Following a computed antibody design run against a DUF3237 domain protein

The target is a DUF3237 domain-containing protein from Eubacteriales, a family named for a domain of unknown function. The sequence may be one domain of a larger protein. The binder is an antibody Fv, with a heavy chain (H:) and a light chain (L:).

Target sequence: MSEKKIMEFKITIDRSQISTMEKTGGKVTIIPFGGSVESDLFCGKVLPGAADIQVTNAAGIRHMCARYMFEGTDYTGAPCHLFVDNNGYFERDSKPRPFEACPTFMTDSEVLAPYLEAAHFRAEGYGNENGVDILIYDINKEDNEEE

Starting binder: VH: EVQLVQSGPELKKPGASVKVSCKASGYTFTSYAINWVRQAPGQGLEWMGWIITYTGEPTYADDFKGRFVFSLDTSVSTAYLQISSLKAEDTAVYYCERSGENPNWGQGTLVTVSS VL: DIQVTQSPSSLSASVGDRVTITCITSTDSLYIFNWYQQKPGKVPKLLISGVSNLQPGVPSRFSGSGSGTDFTLTISSLQPEDVATYYCLQLRYRKFTFGQGTKVEIK

Computed backbone of the complex, before any changes:
Amino acid sequence: MSEKKIMEFKITIDRSQISTMEKTGGKVTIIPFGGSVESDLFCGKVLPGAADIQVTNAAGIRHMCARYMFEGTDYTGAPCHLFVDNNGYFERDSKPRPFEACPTFMTDSEVLAPYLEAAHFRAEGYGNENGVDILIYDINKEDNEEE
Amino acid sequence: EVQLVQSGPELKKPGASVKVSCKASGYTFTSYAINWVRQAPGQGLEWMGWIITYTGEPTYADDFKGRFVFSLDTSVSTAYLQISSLKAEDTAVYYCERSGENPNWGQGTLVTVSS
Amino acid sequence: DIQVTQSPSSLSASVGDRVTITCITSTDSLYIFNWYQQKPGKVPKLLISGVSNLQPGVPSRFSGSGSGTDFTLTISSLQPEDVATYYCLQLRYRKFTFGQGTKVEIK
Repeated sequence: MSEKKIMEFKITIDRSQISTMEKTGGKVTIIPFGGSVESDLFCGKVLPGAADIQVTNAAGIRHMCARYMFEGTDYTGAPCHLFVDNNGYFERDSKPRPFEACPTFMTDSEVLAPYLEAAHFRAEGYGNENGVDILIYDINKEDNEEE
Repeated sequence: EVQLVQSGPELKKPGASVKVSCKASGYTFTSYAINWVRQAPGQGLEWMGWIITYTGEPTYADDFKGRFVFSLDTSVSTAYLQISSLKAEDTAVYYCERSGENPNWGQGTLVTVSS
Repeated sequence: DIQVTQSPSSLSASVGDRVTITCITSTDSLYIFNWYQQKPGKVPKLLISGVSNLQPGVPSRFSGSGSGTDFTLTISSLQPEDVATYYCLQLRYRKFTFGQGTKVEIK
């Protein structure tokens, strides 16, 4: 499986803004965040309202759901938005490094939408002092590679 | 109809300056960057850099950092290339080009630098 | 530095011949790899975007292919109006780089 990194998101987290509710049989954590991206395809900044919502259910499955929008420019220099919906599932005791997730995208960029909305991607998250680096990989290209 | 209309040919002496204009029409000027491309006589195409029309931020290819300056006047949908301290090797056709799914090229501006 | 090596630098072929032009890049291309045609005395014209996507109005005898670092423009049956110089263009690390061009002539 040949995977190419197409983007890297630099996510910033103010830990004082994290909200947690814990009860018998469950936990919810809401993690507001900001950040930026600088790549060949797209450059931009995270708009207000971005959050990672993590729900741990009674079976001990933690669902990470991060939804956010960038404002920036595509590779033609056109202003556009990039919406990200990133989902991962983890056991509550698991703390993988990196963590893996499945992002999907929507965009009003004429040149990015045919690619980003149709292809399949994988993400790896690397925690750091300031937040998380999210590496986005294209997993559709293996059919075009010599095996 | 998208059009990029460039200023006319220039004959200059070494050490002078030149400013090439590129007037855009038929689309929202701030929706796409303007690229500048050089073609010396008998030579290939050479990407000089671009300017993001939404922000005014230029990016220059390494060989074009210094004497080459991109600028805009968005009130008249016009991009500019200024070349200072002209040298004989600056003799070329200079194109502006709107990038995107359906790119359009200006007609080119011949700048001749000769003593 | 990013290099895009285009070959051959020139070629001469007969009407009806299959013509192949190759670009080899020093870095992997992702999505953005284009082919341009410049007829004598004219401005360049985009033929193919995204490796293989024909632009509207481009004859079906033109095709693009490739992946990684190796990319090819093919003219399946050369016509007199195809006399031009052809250029590839790569975007990588936020820089656009042209190949040096291939001049195509009719014998």

Residues with a prefix belong to the binder, and those without one belong to the target. Numbering simply runs along each chain, so it won't match the usual antibody schemes. Structures and binding changes alike come from a model's predictions, and nothing here was measured in the lab.

The site combines strand residues Lys4, Ser39, Phe42 and Cys43 with loop residues Asp40, Leu41, Thr73 to Pro79, Glu110 and Val111. It is a mixed surface: acidic at Asp40, Asp74 and Glu110, aromatic at Tyr75, and small and flat around Gly77 and Ala78. In the starting model the heavy chain covers Tyr75 to Pro79 and reaches Glu110, while the light chain covers Lys4, Asp40, Leu41 and Tyr75. Each trial below edits the parent, meaning the best design so far.

1. Trial 1 edits the starting design with H:E101D, L:Y93I and L:K95R. The set is computed to be strongly unfavorable, so the parent stays. In the parent, H:Glu101 (CDR-H3) sits near Glu110, a like charge, L:Tyr93 (CDR-L3) bonds to Asp40 through its backbone, and L:Lys95 has no steady contact. With the edits, the model finds no dependable placement for any of the three. The contacts don't show which edit matters.

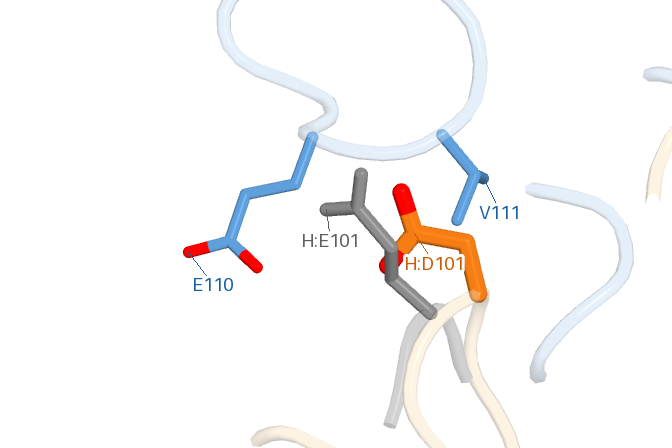
Close-up of H:E101D near target residues Glu110 and Val111, with the old side chain gray, the new one orange and the target blue. Only one of the repeated predictions is pictured each time, with dashes for its possible hydrogen bonds; the text follows the consensus of the predictions, so the two can differ.

2. Trial 2 makes four light-chain edits, L:Y31N, L:I32F, L:Q55E and L:F96R. Together they are computed to be strongly unfavorable, and the parent is unchanged. L:Tyr31 and L:Ile32 (CDR-L1) lie against Tyr75, with Tyr115 and Leu41 beside them. L:Phe96 (CDR-L3) only grazes Tyr75, and L:Gln55 (CDR-L2) touches nothing steadily. The modelled contacts dissolve in the variant. Perhaps a charged arginine suits the spot near Tyr75 less well than an aromatic ring, but the trial can't separate the four.

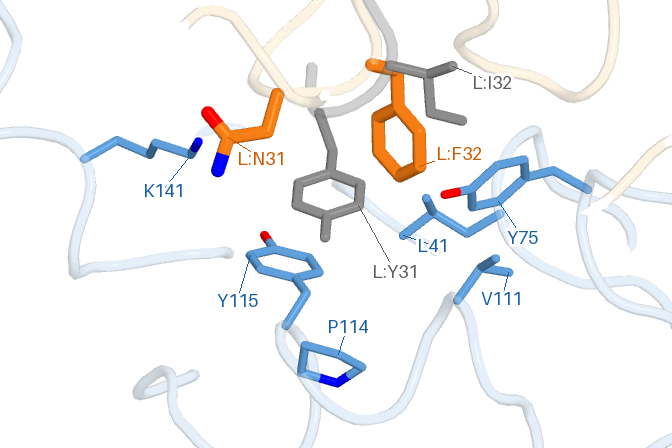
Close-up of L:I32F and L:Y31N, laid onto the earlier design's pose, with target residues including Leu41, Tyr75 and Tyr115.

3. Trial 3 combines H:I52L, H:Y54N and H:E101D. This one is computed to be favorable, and all three edits carry forward. In CDR-H2, H:Leu52 rests on Gly77, where isoleucine made only slight contact with Thr73 and Gly77, and H:Asn54 stays against Pro79 as the tyrosine did. In CDR-H3, H:Asp101 is still a like charge near Glu110 but now also meets Val111. The shorter acid may sit more easily there, though the gain belongs to the set.

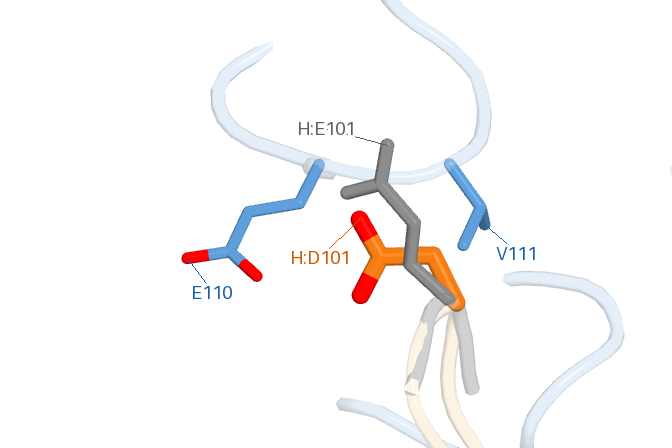
Close-up of H:E101D with target residues Glu110 and Val111.

4. Trial 4 tests H:T30R, H:N54V and L:I32L on the new parent. The result is computed to be strongly unfavorable, so none is kept. H:Thr30 (CDR-H1) had only a light touch on Pro79, H:Asn54 lay against the same proline, and L:Ile32 sat between Leu41 and Tyr75. None of the replacements is placed with confidence. One possible reason is that a long, charged arginine gains little beside a proline.

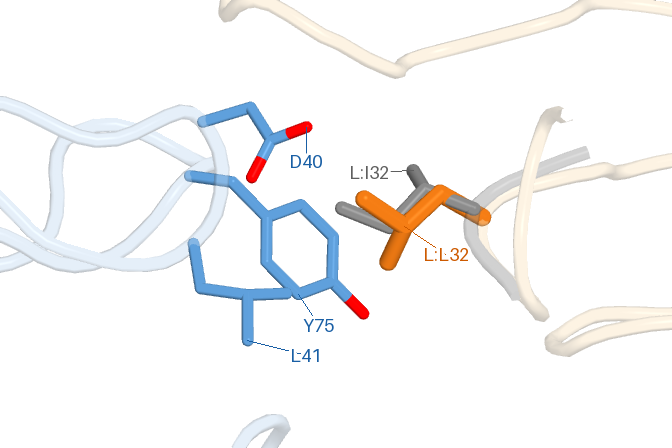
Close-up of L:I32L with target residues Asp40, Leu41 and Tyr75.

5. Trial 5 introduces H:A33Y, H:W50V and L:S29Y. It is computed to be strongly unfavorable, and the parent holds. H:Ala33 (CDR-H1) rests on Gly77, H:Trp50 (CDR-H2) spreads over Tyr75, Thr76 and Gly77, and L:Ser29 (CDR-L1) bonds to Lys4 through its backbone. All of that is lost from the prediction. Size is a likely factor: tyrosine is far bulkier than alanine against Gly77, and valine covers much less than tryptophan.

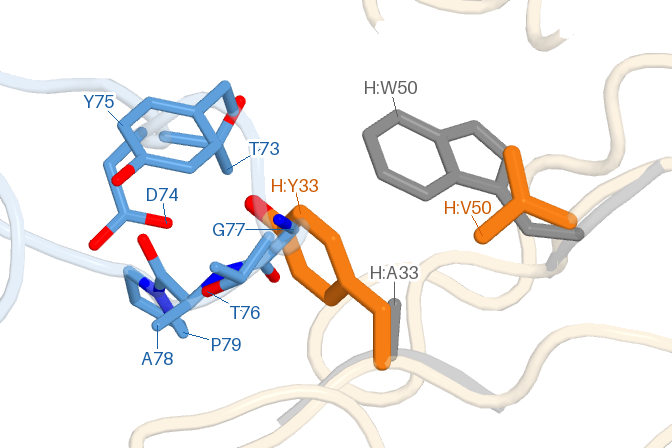
Close-up of H:A33Y and H:W50V, laid onto the earlier design's pose, with target residues Thr73 to Pro79.

6. Trial 6 applies H:N54Y, H:D101N, L:I32L and L:R94Y. Again the change is computed to be strongly unfavorable, and the parent remains. H:Asn54 meets Pro79, H:Asp101 meets Val111 close to Glu110, and L:Ile32 meets Leu41 and Tyr75. L:Arg94 (CDR-L3) does the most, with a salt bridge to Glu38, a backbone bond to Asp40 and contact with Cys43. The variant gives no trustworthy pose. Tyrosine can't replace arginine's positive charge opposite Glu38, which may contribute.

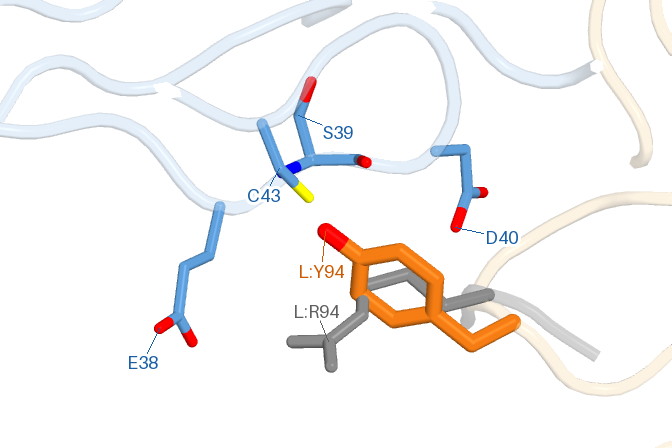
Close-up of L:R94Y, laid onto the earlier design's pose, with target residues Glu38, Ser39, Asp40 and Cys43.

7. Trial 7 brings in H:S99D, L:I32Y, L:L91K and L:Y93S. The four are computed to be strongly unfavorable, so the parent stands. H:Ser99 (CDR-H3) touches Thr76 and its side chain bonds to that residue's backbone. L:Leu91 (CDR-L3) lies on Asp40 and Tyr75, L:Ile32 on Leu41 and Tyr75, and L:Tyr93 holds Asp40 through its backbone. No replacement finds a reliable position. Lysine probably gives up some of the greasy contact leucine makes with Tyr75.

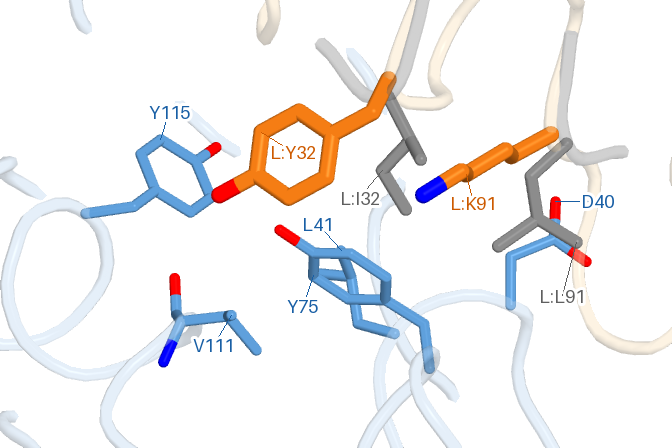
Close-up of L:I32Y and L:L91K, laid onto the earlier design's pose, with target residues including Asp40, Leu41 and Tyr75.

8. Trial 8 pairs H:S99L with L:L30R and L:I32F. The outcome is computed to be strongly unfavorable, and nothing is carried on. H:Ser99 had its contact and bond at Thr76, L:Leu30 (CDR-L1) covered Lys4, Ile6 and Asp40, and L:Ile32 covered Leu41 and Tyr75. The variant's interface is not modelled with any certainty. An arginine at L:30 would bring a second positive charge near Lys4, a plausible part of the problem.

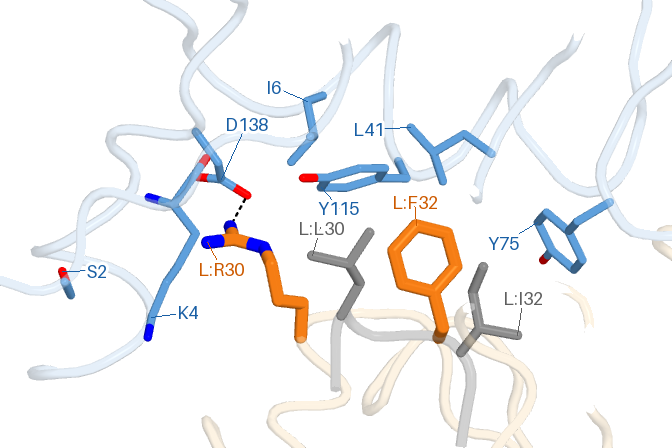
Close-up of L:L30R and L:I32F with target residues including Lys4, Ile6, Leu41 and Tyr75.

9. Trial 9 swaps in H:S31F, L:S29N, L:Y31E and L:L91V. It too is computed to be strongly unfavorable, leaving the parent as it was. H:Ser31 (CDR-H1) was only skimming Ala78 and Pro79, L:Ser29 bonded to Lys4 by its backbone, L:Tyr31 lay against Leu41 and Tyr115, and L:Leu91 sat on Asp40 and Tyr75. The model can't place the new residues securely. Glutamate trades tyrosine's ring for a negative charge beside Leu41 and Tyr115, likely a poor exchange.

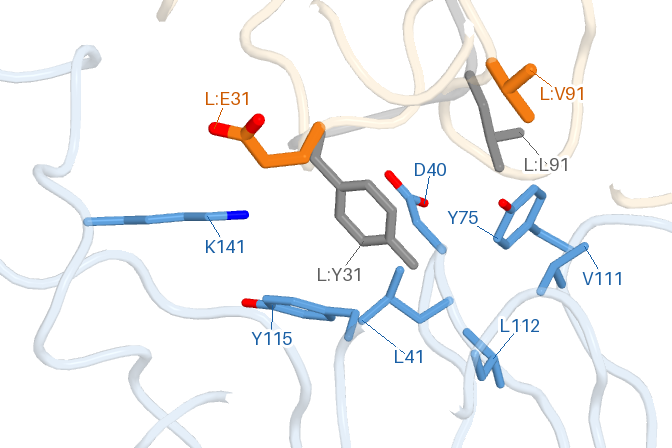
Close-up of L:Y31E and L:L91V with target residues including Asp40, Leu41, Tyr75 and Tyr115.

10. Trial 10 changes two neighbors in CDR-L3, L:R92T and L:Y93N. The pair is computed to be unfavorable, and the parent is retained. Here the new contacts can be read. L:Arg92 formed a salt bridge with Asp40, while L:Thr92 just brushes it. L:Asn93 keeps the backbone bond to Asp40. Farther away, H:Asp101 loses Val111 and L:Ser29 loses Lys4. The missing salt bridge is the likeliest cause, since threonine carries no charge, though both edits came together.

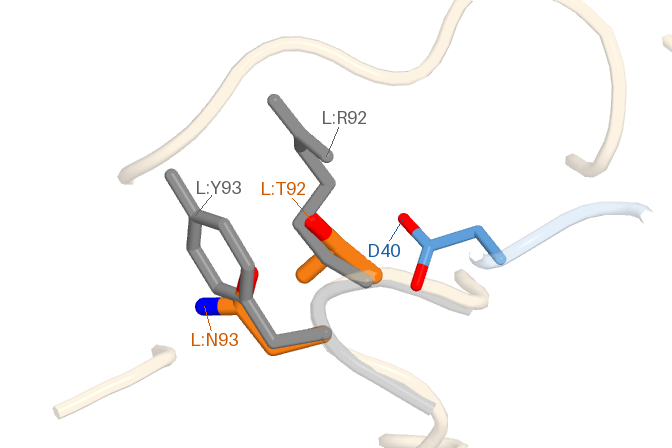
Close-up of L:Y93N and L:R92T with target residue Asp40.

11. Trial 11 makes the edits H:S99G, H:D101A, L:Y31N and L:I32F. The combination is computed to be strongly unfavorable, so the parent persists. The whole pose shifts. H:Gly99 has no steady contact, H:Ala101 rests on Glu110, L:Asn31 scarcely reaches Tyr115, and L:Phe32 still covers Leu41 and Tyr75. L:Tyr93 and L:Arg94 gain contact with Asp40, and L:Arg94 bonds to the Thr73 backbone, but the backbone bonds from L:Ser29 to Lys4 and L:Tyr93 to Asp40 vanish, as does L:Leu91's contact with Asp40. Glycine has no side chain to hold Thr76, which may be one loss among several.

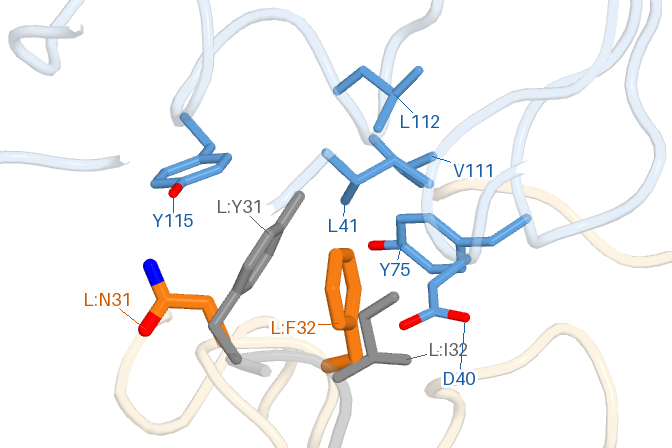
Close-up of L:I32F and L:Y31N with target residues including Asp40, Leu41, Tyr75 and Tyr115.

12. Trial 12 carries H:L52V, H:G100N, L:Y93G and L:F96Y. The set is computed to be favorable, and all four edits join the parent. H:Val52 moves from Gly77 to Thr73, and H:Asn100 (CDR-H3) lightly meets Thr76 and Glu110. L:Gly93 keeps the bond to Asp40, which runs through the backbone. L:Tyr96 now bonds to the backbone of Tyr75, something phenylalanine's side chain can't do, and this may help. Elsewhere H:Tyr32 settles on Glu110, and L:Arg94 adds contact with Asp40 and a bond to Thr73.

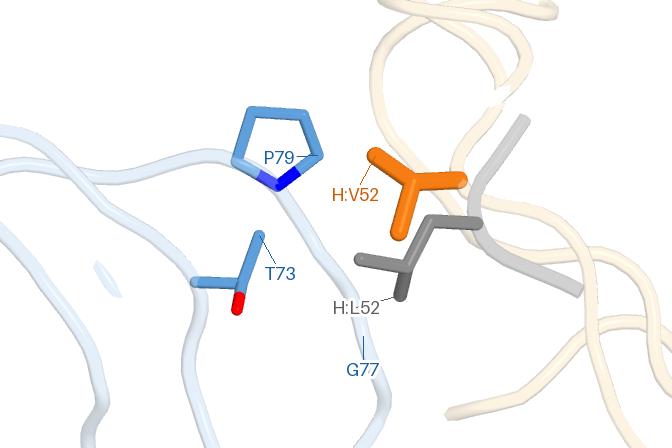
Close-up of H:L52V with target residues Thr73, Gly77 and Pro79.

13. Trial 13 tries L:L91S, L:R94T and L:Y96W, all in CDR-L3. They are computed to be strongly unfavorable, and the parent is kept. L:Leu91 lies on Asp40 and Tyr75, and L:Tyr96 bonds to the Tyr75 backbone. L:Arg94 is a hub: its side chain bonds to Thr73 and to the backbones of Asp40 and Asp74, and it touches Cys43. These contacts can't be traced in the variant. Threonine is probably too short to cover so many partners.

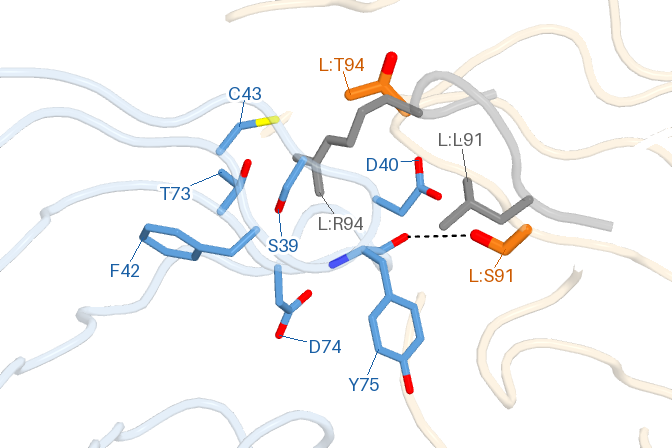
Close-up of L:R94T and L:L91S with target residues including Asp40, Cys43, Thr73, Asp74 and Tyr75.

14. Trial 14 substitutes L:L30Y, L:L91N and L:R94F. This also is computed to be strongly unfavorable, with the parent untouched. L:Leu30 sits on Lys4, Ile6 and Leu41, L:Leu91 on Asp40 and Tyr75, and L:Arg94 keeps the network just described. The model offers no firm position for the new side chains. Phenylalanine has neither the charge nor the hydrogen-bonding groups of arginine, a reasonable partial explanation.

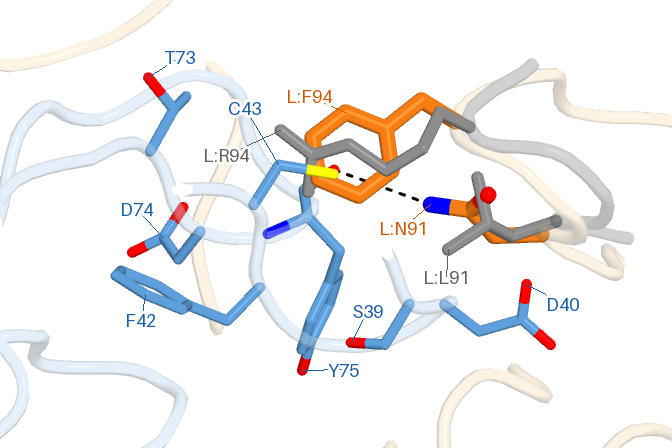
Close-up of L:R94F and L:L91N with target residues including Asp40, Cys43, Thr73, Asp74 and Tyr75.

15. Trial 15 edits two CDR-L3 positions, L:G93I and L:K95R. The pair is computed to be favorable, and both edits are carried forward. L:Ile93 gives up the backbone bond to Asp40 but lays its side chain against that residue, contact that glycine can't offer. L:Arg95, like the lysine, has no steady partner. H:Asn100 now bonds to Glu110 and L:Leu91 reaches Thr76, while H:Trp50 leaves Tyr75 and H:Asp101 leaves Glu110 and Val111. The same two light-chain residues appeared in trial 1's unfavorable set, so their effect seems to depend on the surroundings.

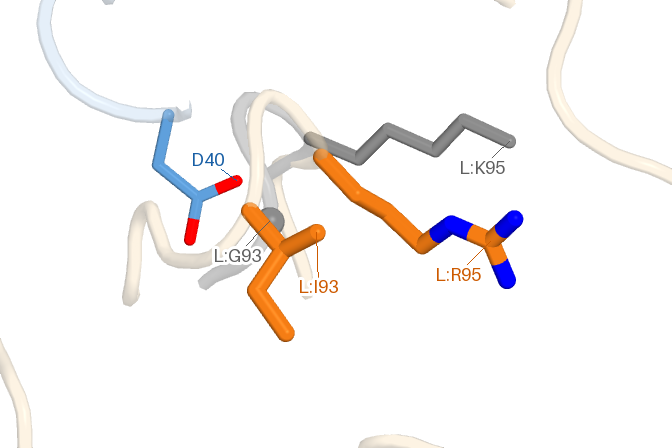
Close-up of L:G93I and L:K95R, with the old binder laid onto the new pose, and target residue Asp40.

16. Trial 16 tests H:N54Y, H:N100G, L:Y31P and L:L91S. It is computed to be strongly unfavorable, so the parent stays in place. H:Asn54 meets Pro79, H:Asn100 bonds to Glu110, L:Tyr31 covers Asp40, Leu41 and Tyr75, and L:Leu91 covers Tyr75 and Thr76. The prediction holds none of this together. Glycine has no side chain with which to keep the Glu110 bond, one likely loss among four changes.

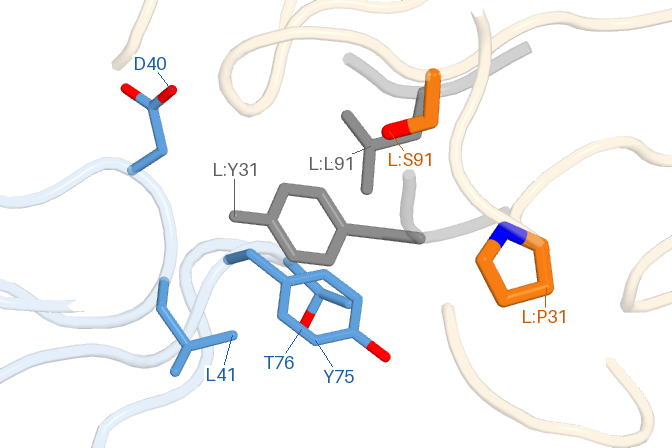
Close-up of L:Y31P and L:L91S, laid onto the earlier design's pose, with target residues Asp40, Leu41, Tyr75 and Thr76.

With the trials finished, the best design is the one from trial 15. It differs from the start by H:I52V, H:Y54N, H:G100N, H:E101D, L:Y93I, L:K95R and L:F96Y. It is computed to be strongly favorable against the starting design, with moderate confidence in its interface.

Final binder: VH: EVQLVQSGPELKKPGASVKVSCKASGYTFTSYAINWVRQAPGQGLEWMGWIVTNTGEPTYADDFKGRFVFSLDTSVSTAYLQISSLKAEDTAVYYCERSNDNPNWGQGTLVTVSS VL: DIQVTQSPSSLSASVGDRVTITCITSTDSLYIFNWYQQKPGKVPKLLISGVSNLQPGVPSRFSGSGSGTDFTLTISSLQPEDVATYYCLQLRIRRYTFGQGTKVEIK

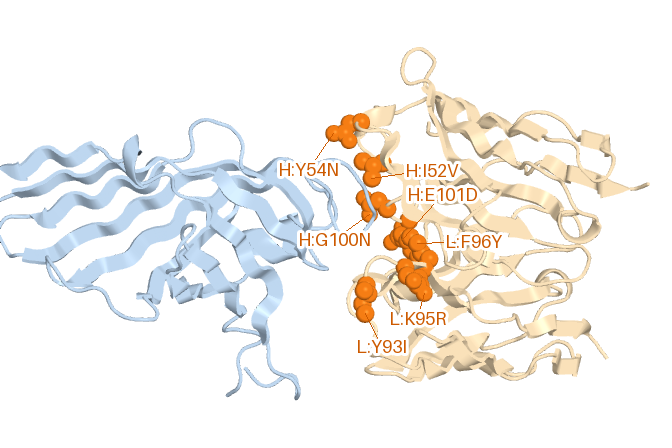
The whole final complex, with the target pale blue, the binder pale orange and the side chains that differ from the start as orange spheres.

What does this target want from a binder? The predictions favor a positive light-chain patch facing its acidic loops. L:Arg92 pairs with Asp40, and the one trial that removed it was unfavorable. L:Arg94 reaches Thr73, Asp74 and Cys43, and tyrosine, threonine and phenylalanine there all came in unfavorable sets.

Around Tyr75, they favor keeping L:Tyr31, L:Ile32 and L:Leu91. Every set that changed any of these was unfavorable, including mild swaps such as leucine for isoleucine. L:96 seems to want an aromatic, with tyrosine in the best design, though tryptophan also fell in an unfavorable set.

On the heavy chain, small H:Ala33 and broad H:Trp50 suit the flat stretch at Thr76 and Gly77, on the evidence of one trial. H:52 accepts leucine or valine, H:Asn54 works against Pro79, and H:Asn100 offers Glu110 a polar partner. H:Ser99 is best left alone, since aspartate, leucine and glycine all appeared in unfavorable sets. L:93 is more forgiving, as glycine and isoleucine both appear in favorable ones.

The things to avoid are losing the arginines, putting charge against Tyr75 or Leu41, and crowding Gly77. Because every trial changed several residues at once, these remain leanings, and single edits would be the way to test them.